Interviewer: The target is a glutaredoxin family protein, and the site mixes exposed hydrophobic side chains with charged ones and stretches of loop backbone. How does a nanobody cover the greasy parts while giving the polar groups partners as good as the water they lose? Here are the sequences.

Target: MSAKEVKVYSTPECPWCRRVKKFLEDNGIAYQDFNVAEDSAAREDMINKSQQLAVPTILVDDEIIVGFNEALLKEKLGL

Starting nanobody: EVQLVESGGGLVQPGGSLRLSCAASGYTVSRLVVGWYRQAPGKGREFVAAIFGNGATSYADSVKGRFTISRDNSKNTVYLQMNSLRAEDTAVYYCAAVRAYNSGYQYWGQGTQVTVSS

Co-folded model of the target and the binder:
Amino acid sequence: MSAKEVKVYSTPECPWCRRVKKFLEDNGIAYQDFNVAEDSAAREDMINKSQQLAVPTILVDDEIIVGFNEALLKEKLGL
Amino acid sequence: EVQLVESGGGLVQPGGSLRLSCAASGYTVSRLVVGWYRQAPGKGREFVAAIFGNGATSYADSVKGRFTISRDNSKNTVYLQMNSLRAEDTAVYYCAAVRAYNSGYQYWGQGTQVTVSS
Repeated sequence: MSAKEVKVYSTPECPWCRRVKKFLEDNGIAYQDFNVAEDSAAREDMINKSQQLAVPTILVDDEIIVGFNEALLKEKLGL
Repeated sequence: EVQLVESGGGLVQPGGSLRLSCAASGYTVSRLVVGWYRQAPGKGREFVAAIFGNGATSYADSVKGRFTISRDNSKNTVYLQMNSLRAEDTAVYYCAAVRAYNSGYQYWGQGTQVTVSS
């Protein structure tokens, strides 16, 4: 069984981005954090995958979740 | 609520230029992430360009070097300058926006037609 790869696209001043990161940390989920305000490659990657401009955006393996949808995130992470 | 109104579309010859405007109301444009999308007949909507609250910009590869997105806070308006237009740029262009600091609903304008034809 392989661990799920989790990426979080965020900005430093985004309250919901902080809440997503706290949720993941509280549940012991490893993730990569990408600052889309300063990282143009990550910003473009997020937009290409979600077709939206919003943060937070979470990628669980190949599945994109736009916004902090806690129920959906729990489901995709097996929590 | 945030409302977005596009203008500036029209008919232009290949190699020509157009400037699209997206006038925002109900929210200050400097607190929005504003982008342009386009949809050609029979195709999906695709990303064109965006400007973030801090002024950072991103472009689709197909328009990089030809299109420039900008913001005029005094007019609460975002612009898309389109140069070196090609037939494949023909589409309905939509302005889209989200609030920069509190992720939520992505707002859409009604669209403006751009036609590049000889």

Designer: That balance is the problem, and every structure and binding outcome we discuss is a prediction from a modeled complex, not a measurement. Numbering runs sequentially along each chain, without an antibody scheme.

At the start, the binder's V33 in CDR1 and V98 in CDR3 lie against target L53. Binder framework residues Y37 and F47 meet target Q51 and I47, respectively. CDR2 gathers around target R43 and A37, while CDR3 also reaches target E13, W16, Q52 and A54.

Interviewer: Take the binder mutation S103M, in CDR3. How does that candidate fare?

Designer: Predicted binding is essentially unchanged. Serine only grazes the target around W16 and G67, whereas methionine settles against W16, G67 and F68. A flexible hydrophobic chain suits that aromatic patch, but the extra contact brings no clear benefit. The starting sequence remains the working design.

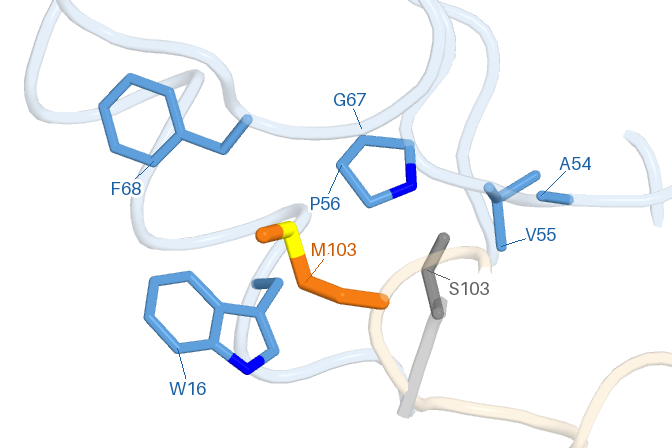
Binder mutation S103M near target W16, G67 and F68, with the old side chain gray, the new one orange and target residues blue. Only one of the repeated predictions is pictured each time, with dashes for its possible hydrogen bonds; the text counts only contacts that most of the models share.

Interviewer: What about F52I/S58E, both in CDR2?

Designer: Predicted binding is sharply reduced, and the model finds no reliable placement for the nanobody. Binder F52 normally rests against target R43 and I47, and S58 hydrogen-bonds to R43. Isoleucine lacks the flat ring, and glutamate brings a negative charge near target E44. Either could be responsible, and neither is kept.

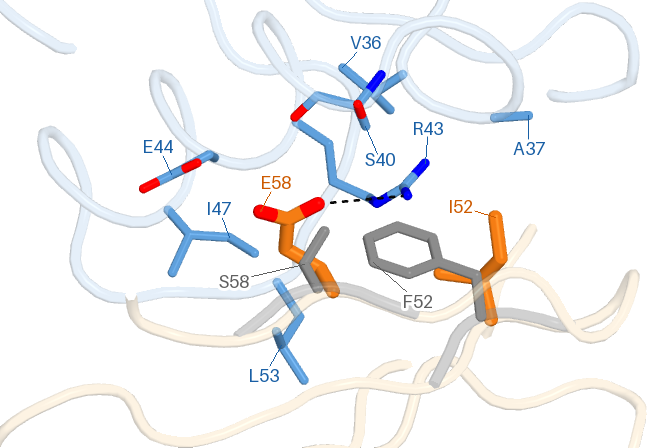
Binder mutations F52I/S58E with target R43, E44 and I47.

Interviewer: And V33A/S103N, spanning CDR1 and CDR3?

Designer: This candidate is predicted to bind more tightly and becomes the working design. Binder N103 lies against target W16, G67 and F68 and adds a hydrogen bond to the F68 backbone, which serine lacked. The smaller A33 nearly loses target L53, though binder A50 now meets it. Binder Y101 shifts from target E13 to P15. The asparagine's hydrogen bond is an appealing explanation, but the mutations arrive together, so neither can claim the gain.

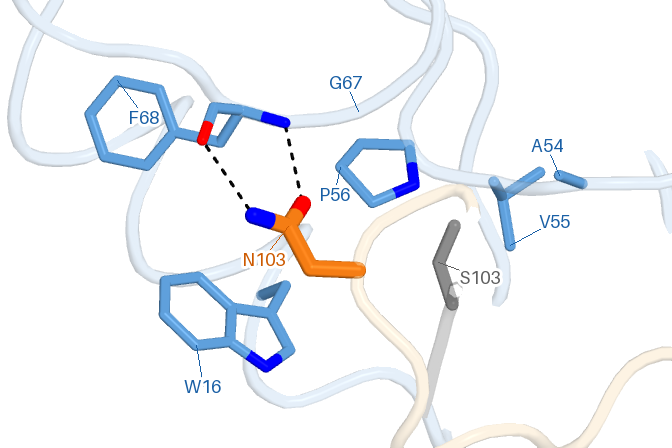
Binder mutation S103N beside target W16, G67 and F68.

Interviewer: What does Q106M do in CDR3?

Designer: It greatly reduces predicted binding, leaving no trustworthy pose. Binder Q106 sits against target Q52 and hydrogen-bonds to the L53 backbone. Methionine is similar in length but has no amide, so I infer that this spot needs a polar partner. Glutamine stays.

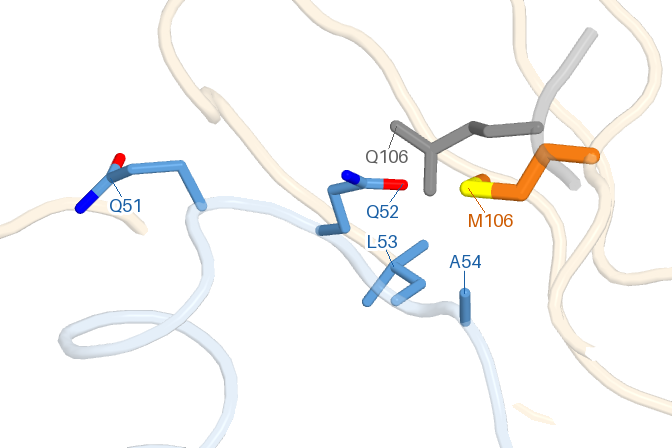
Binder mutation Q106M near target Q52 and L53.

Interviewer: Suppose CDR2 takes on acidic residues, with F52E/T57D.

Designer: The prediction is much weaker binding, with no settled arrangement of the complex. In the working design, binder F52 leans on target R43 and T57 just brushes it. Acids might seem natural partners for arginine, but target E38 and E44 are also in this region, and the aromatic ring is gone. The pair is dropped.

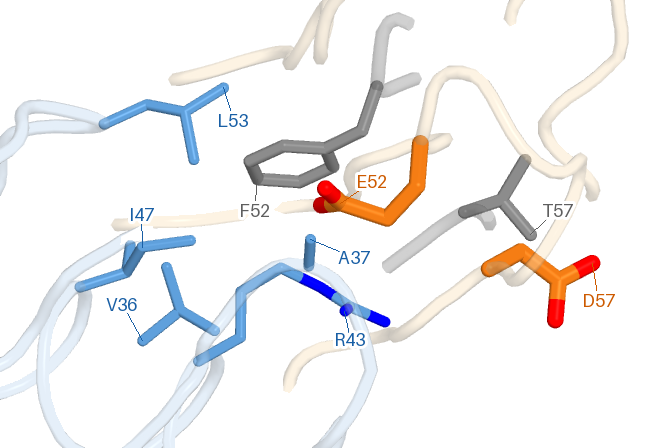
Binder mutations F52E/T57D around target A37, R43 and I47.

Interviewer: How about S58N alone?

Designer: Predicted binding holds about level, so serine stays. Asparagine preserves the hydrogen bond to target R43 and trades contact with E44 for contact with R43 and I47. Binder A33 closes on target L53, while binder D61 comes near the like-charged target E44. Either small, neutral hydrogen-bonding residue seems adequate here.

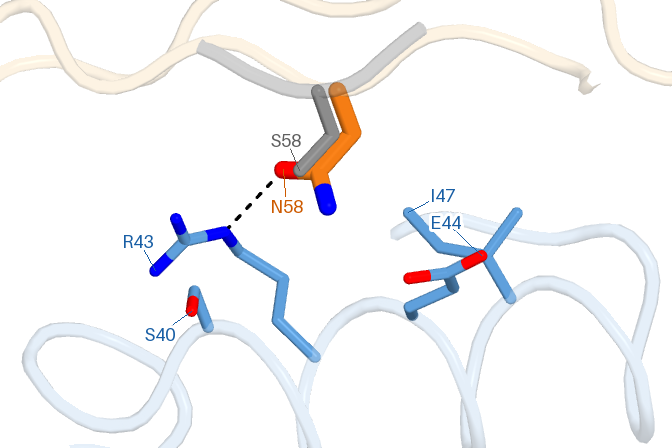
Binder mutation S58N with target R43, E44 and I47.

Interviewer: Consider F52H/N54F/A100L, across CDR2 and CDR3.

Designer: Predicted binding is reduced, and the working design stands. Binder H52 still meets target R43. F54 lies against target T11 and A37, but gives up asparagine's hydrogen bond to the A37 backbone. L100 finds no lasting contact where alanine skimmed target E13, C14 and P15. Leaving a backbone group without its partner may contribute, though the mutations cannot be separated.

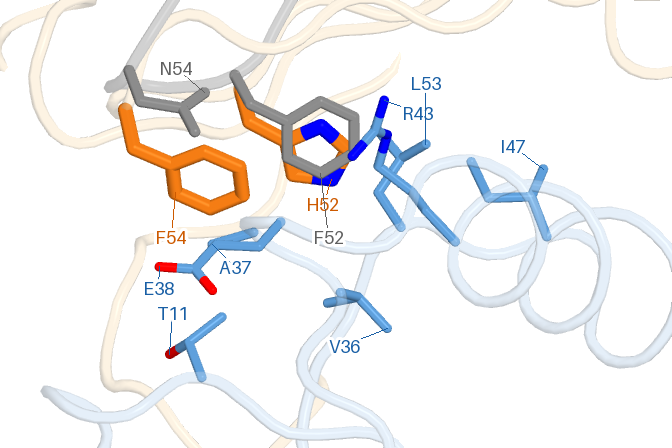
Binder mutations F52H and N54F near target T11, A37 and R43.

Interviewer: What happens with A56W in CDR2?

Designer: The candidate is predicted to bind far more weakly. Alanine lightly touches target A37 and R43. Tryptophan presses against A37 and E38, but binder S58 loses both its hydrogen bond to R43 and its contact with target E44. The large ring probably displaces the loop, costing more than it adds. Alanine is retained.

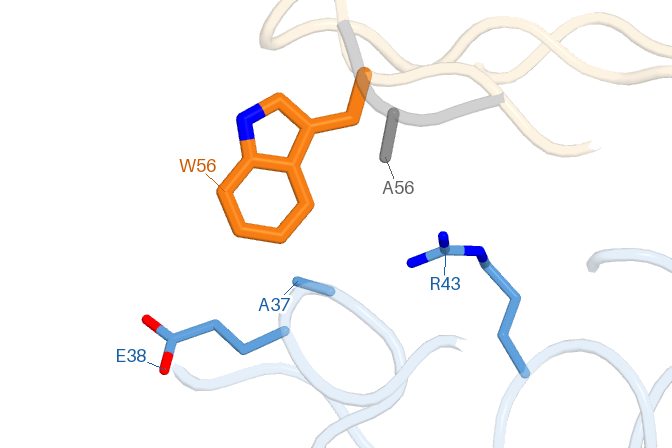
Binder mutation A56W beside target A37, E38 and R43.

Interviewer: And V34M in CDR1?

Designer: There is no appreciable change in predicted binding, and it is not adopted. Both side chains are at the fringe of target L53. Elsewhere, binder S58 gains a hydrogen bond to target E44 and binder Q106 gains contact with L53, with no evident payoff.

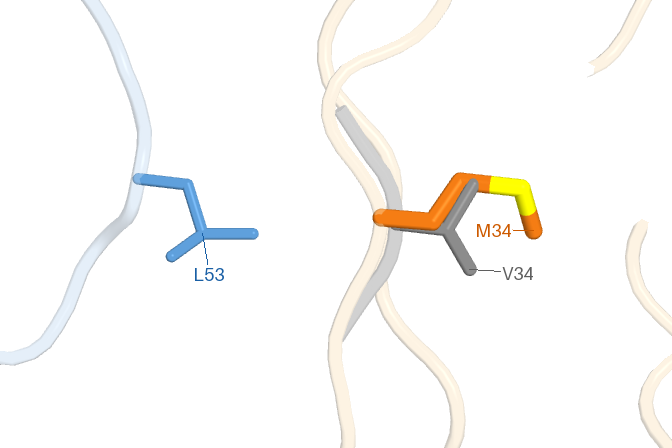
Binder mutation V34M near target L53.

Interviewer: What of Y101E in CDR3?

Designer: Predicted binding is improved, and this becomes the working design. Tyrosine rests on target P15 and hydrogen-bonds to W16 through its own backbone. Glutamate keeps that bond and loses the P15 contact. The gain belongs to this mutation, yet the contacts do not explain it. Perhaps a charged side chain is more comfortable at a partly exposed position.

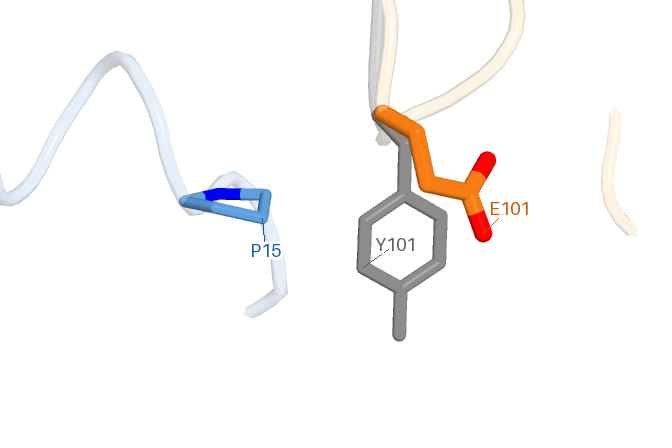
Binder mutation Y101E next to target P15.

Interviewer: Then take A50D/N103M, in CDR2 and CDR3.

Designer: Predicted binding falls steeply, and no convincing pose emerges, so both are discarded. Binder A50 lies against target L53, where aspartate would put a charge beside a hydrocarbon. Methionine removes the amide from the position that bonds to the target's F68 backbone. Since methionine was tolerated there in the starting sequence, I suspect the aspartate more, without proof.

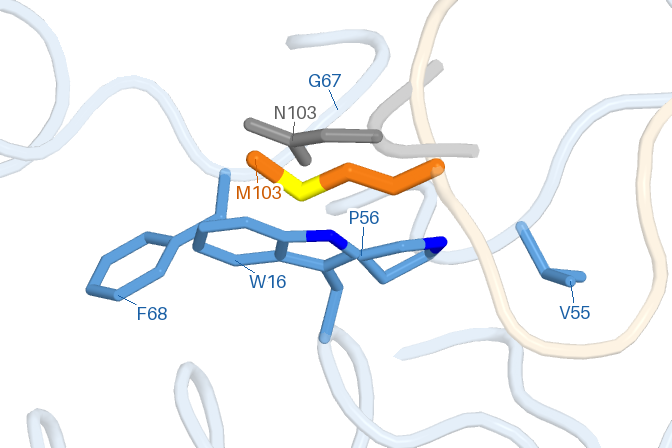
Binder mutation N103M with target W16, G67 and F68.

Interviewer: How does T57Y/G104Q/Q106L come out?

Designer: It is predicted to bind much more weakly, with no dependable docking, and is set aside. Binder T57 had a backbone hydrogen bond to target R43, and G104 lay close to target A54, V55 and G67, where a side chain may not fit. Leucine also removes the Q106 amide, echoing Q106M, although any of these mutations could contribute.

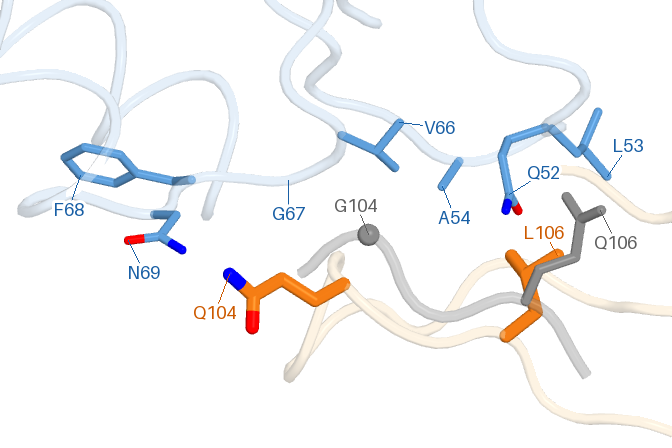
Binder mutations G104Q and Q106L near target Q52, L53, A54 and G67.

Interviewer: What about A33Y/N54D/G104S, one in each CDR?

Designer: Again predicted binding is greatly reduced, and the complex has no well-defined pose. Tyrosine could crowd target L53, which alanine only brushed. Aspartate cannot donate a hydrogen bond to the target's A37 backbone as asparagine can, and serine adds bulk at the glycine. These are all inferences, and none of the mutations is kept.

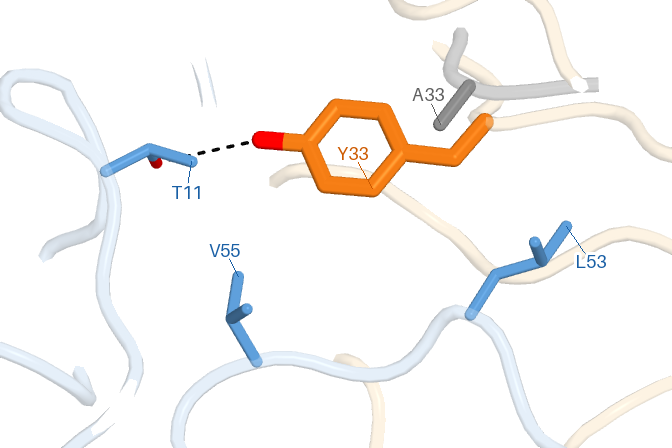
Binder mutation A33Y with target T11, L53 and V55.

Interviewer: And Y59F/A100E, in CDR2 and CDR3?

Designer: Predicted binding is about the same, so the working design is unaltered. Binder residue 59 hardly reaches target E44 with or without its hydroxyl. E100 gains a hydrogen bond to target T11, but an acid near target E13 may offset that benefit.

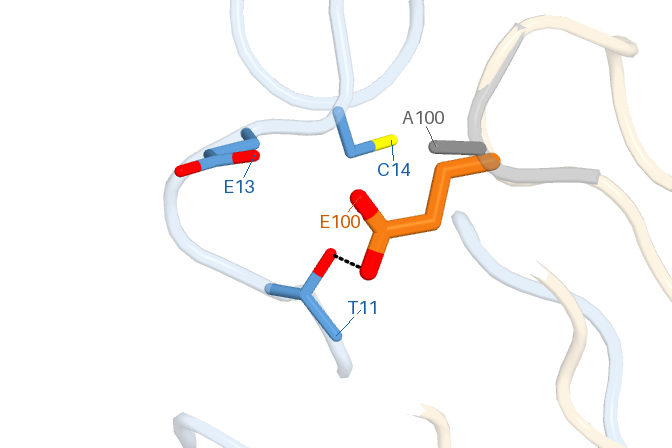
Binder mutation A100E near target T11, E13 and C14.

Interviewer: What is the outcome for S58R/V98T?

Designer: A large reduction in predicted binding, so neither is carried forward. Binder R58 forms a salt bridge with target E44, but the hydrogen bonds from binder positions 57 and 58 to target R43 disappear. T98 still touches target L53 and A54, now bringing a hydroxyl to a hydrophobic spot. The salt bridge apparently cannot compensate for the other changes.

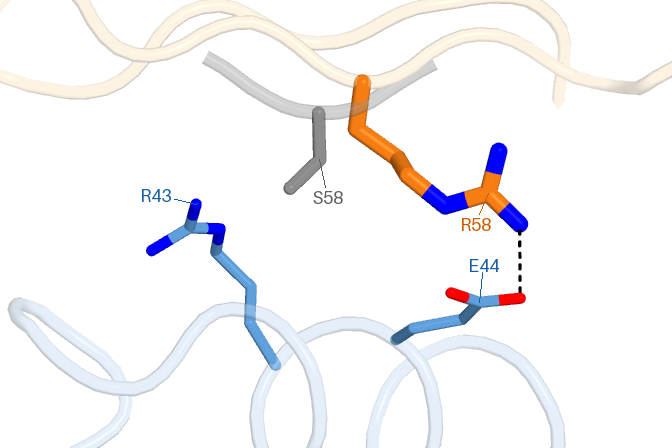
Binder mutation S58R beside target R43 and E44.

Interviewer: Within CDR3, what does A100R/N102V/N103Y do?

Designer: This one is predicted to bind far more weakly and is left behind. Binder R100 makes a salt bridge with target E13, and V102, like the asparagine, only skims target W16. Y103 keeps the contacts with target W16, G67 and F68, including the backbone hydrogen bond. Those contacts do not account for the loss.

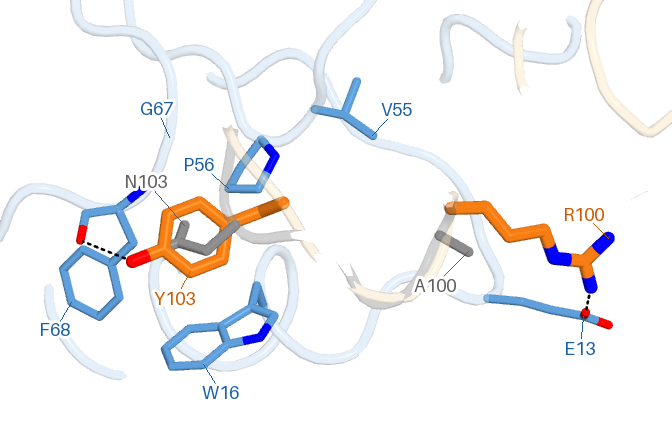
Binder mutations A100R and N103Y with target E13, W16 and F68.

Interviewer: How about T57S/G104L/Y105S?

Designer: Predicted binding drops heavily, and the working design stays. Binder S57 preserves the backbone bond to target R43, but L104 and S105 lose their predecessors' light contacts around target A54. Binder N103 also comes away from target W16 and F68, while binder K64 gains a salt bridge with target E44. A bulky replacement for glycine may push CDR3 off the surface, though losing the tyrosine could matter too.

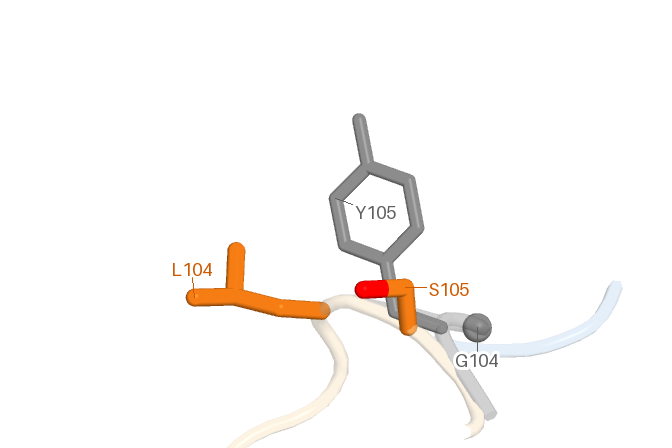
Binder mutations G104L and Y105S, with the old binder laid onto the new pose and no target residue close enough to draw.

Interviewer: Consider R31T/A33V/N102V, in CDR1 and CDR3.

Designer: Predicted binding is improved, giving a new working design. Restoring binder V33 restores close contact with target L53, a natural hydrophobic match. Residue 31 has no stable target contact before or after, and residue 102 remains at the edge of target W16 and V55. Binder F52 also gains target V36 and A37, and binder A100 meets target E13. A snugger fit is plausible, but the credit belongs to the set.

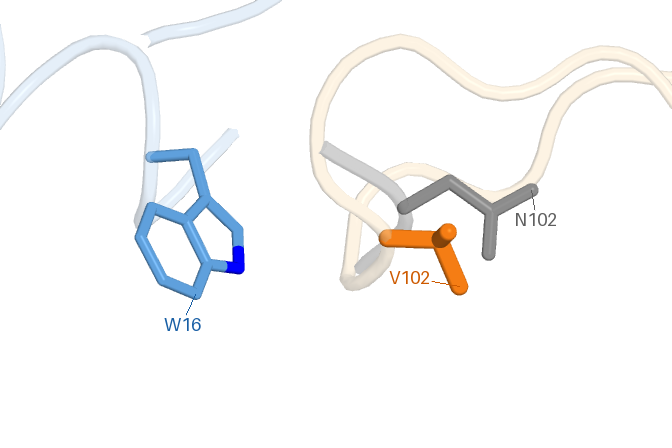
Binder mutation N102V near target W16.

Interviewer: And N54H/A100Q/N103H?

Designer: The candidate is predicted to bind much more weakly and is not kept. Binder H54 loses the hydrogen bond to the target's A37 backbone, and Q100 slips from target E13 to graze C14. H103 retains target W16 but loses G67 and F68. Binder F52 leaves target V36 and A37, and binder G104 loses a backbone bond with target V55. Despite a salt bridge between binder K64 and target E44, the interface seems to loosen broadly.

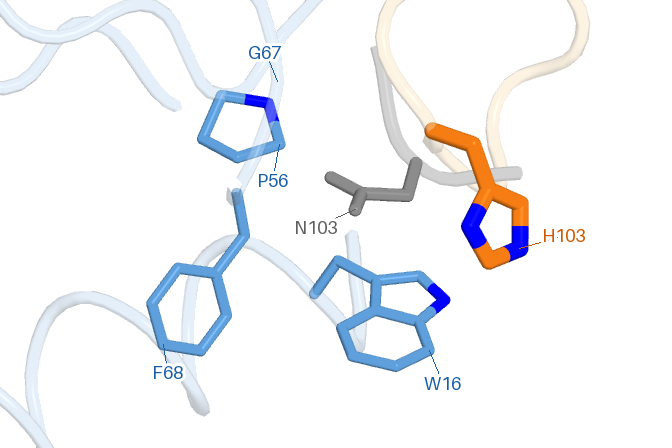
Binder mutation N103H with target W16, G67 and F68.

Interviewer: Which design is best overall?

Designer: The one carrying R31T/Y101E/N102V/S103N relative to the start, with position 33 back at valine. Its predicted binding is greatly improved, though the modeled interface is only moderately confident.

Final nanobody: EVQLVESGGGLVQPGGSLRLSCAASGYTVSTLVVGWYRQAPGKGREFVAAIFGNGATSYADSVKGRFTISRDNSKNTVYLQMNSLRAEDTAVYYCAAVRAEVNGYQYWGQGTQVTVSS

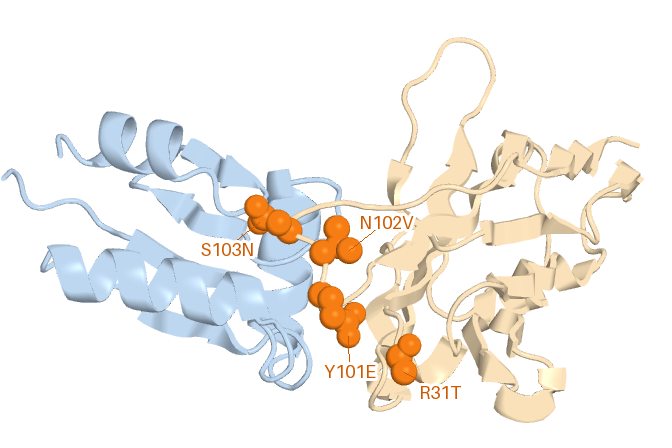
The whole final complex, with the target pale blue, the binder pale orange and side chains that differ from the start as orange spheres.

Interviewer: So what does this target want from a binder?

Designer: The predictions favor compact hydrophobic residues around target L53, supplied by binder V33, A50 and V98. They favor aromatic cover from binder F52 over target V36, A37 and R43, with the unvaried framework residues Y37 and F47 meeting target Q51 and I47.

Neutral polar groups supply much of the rest. Binder Q106 bonds to the target's L53 backbone, N54 to the A37 backbone, and N103 to the F68 backbone while lying against W16. Serine or asparagine at binder position 58 serves target R43. Glutamate is preferred to tyrosine at binder position 101, and glycine at 104 appears to let the backbone pair with target V55.

The predictions argue against tryptophan at binder position 56 and losing the amide at 106. Less certainly, since those mutations came in groups, they discourage enlarging binder G104, replacing F52 or putting charge beside target L53. An added salt bridge or a larger contact area is not enough by itself, especially when existing hydrogen bonds are given up for it.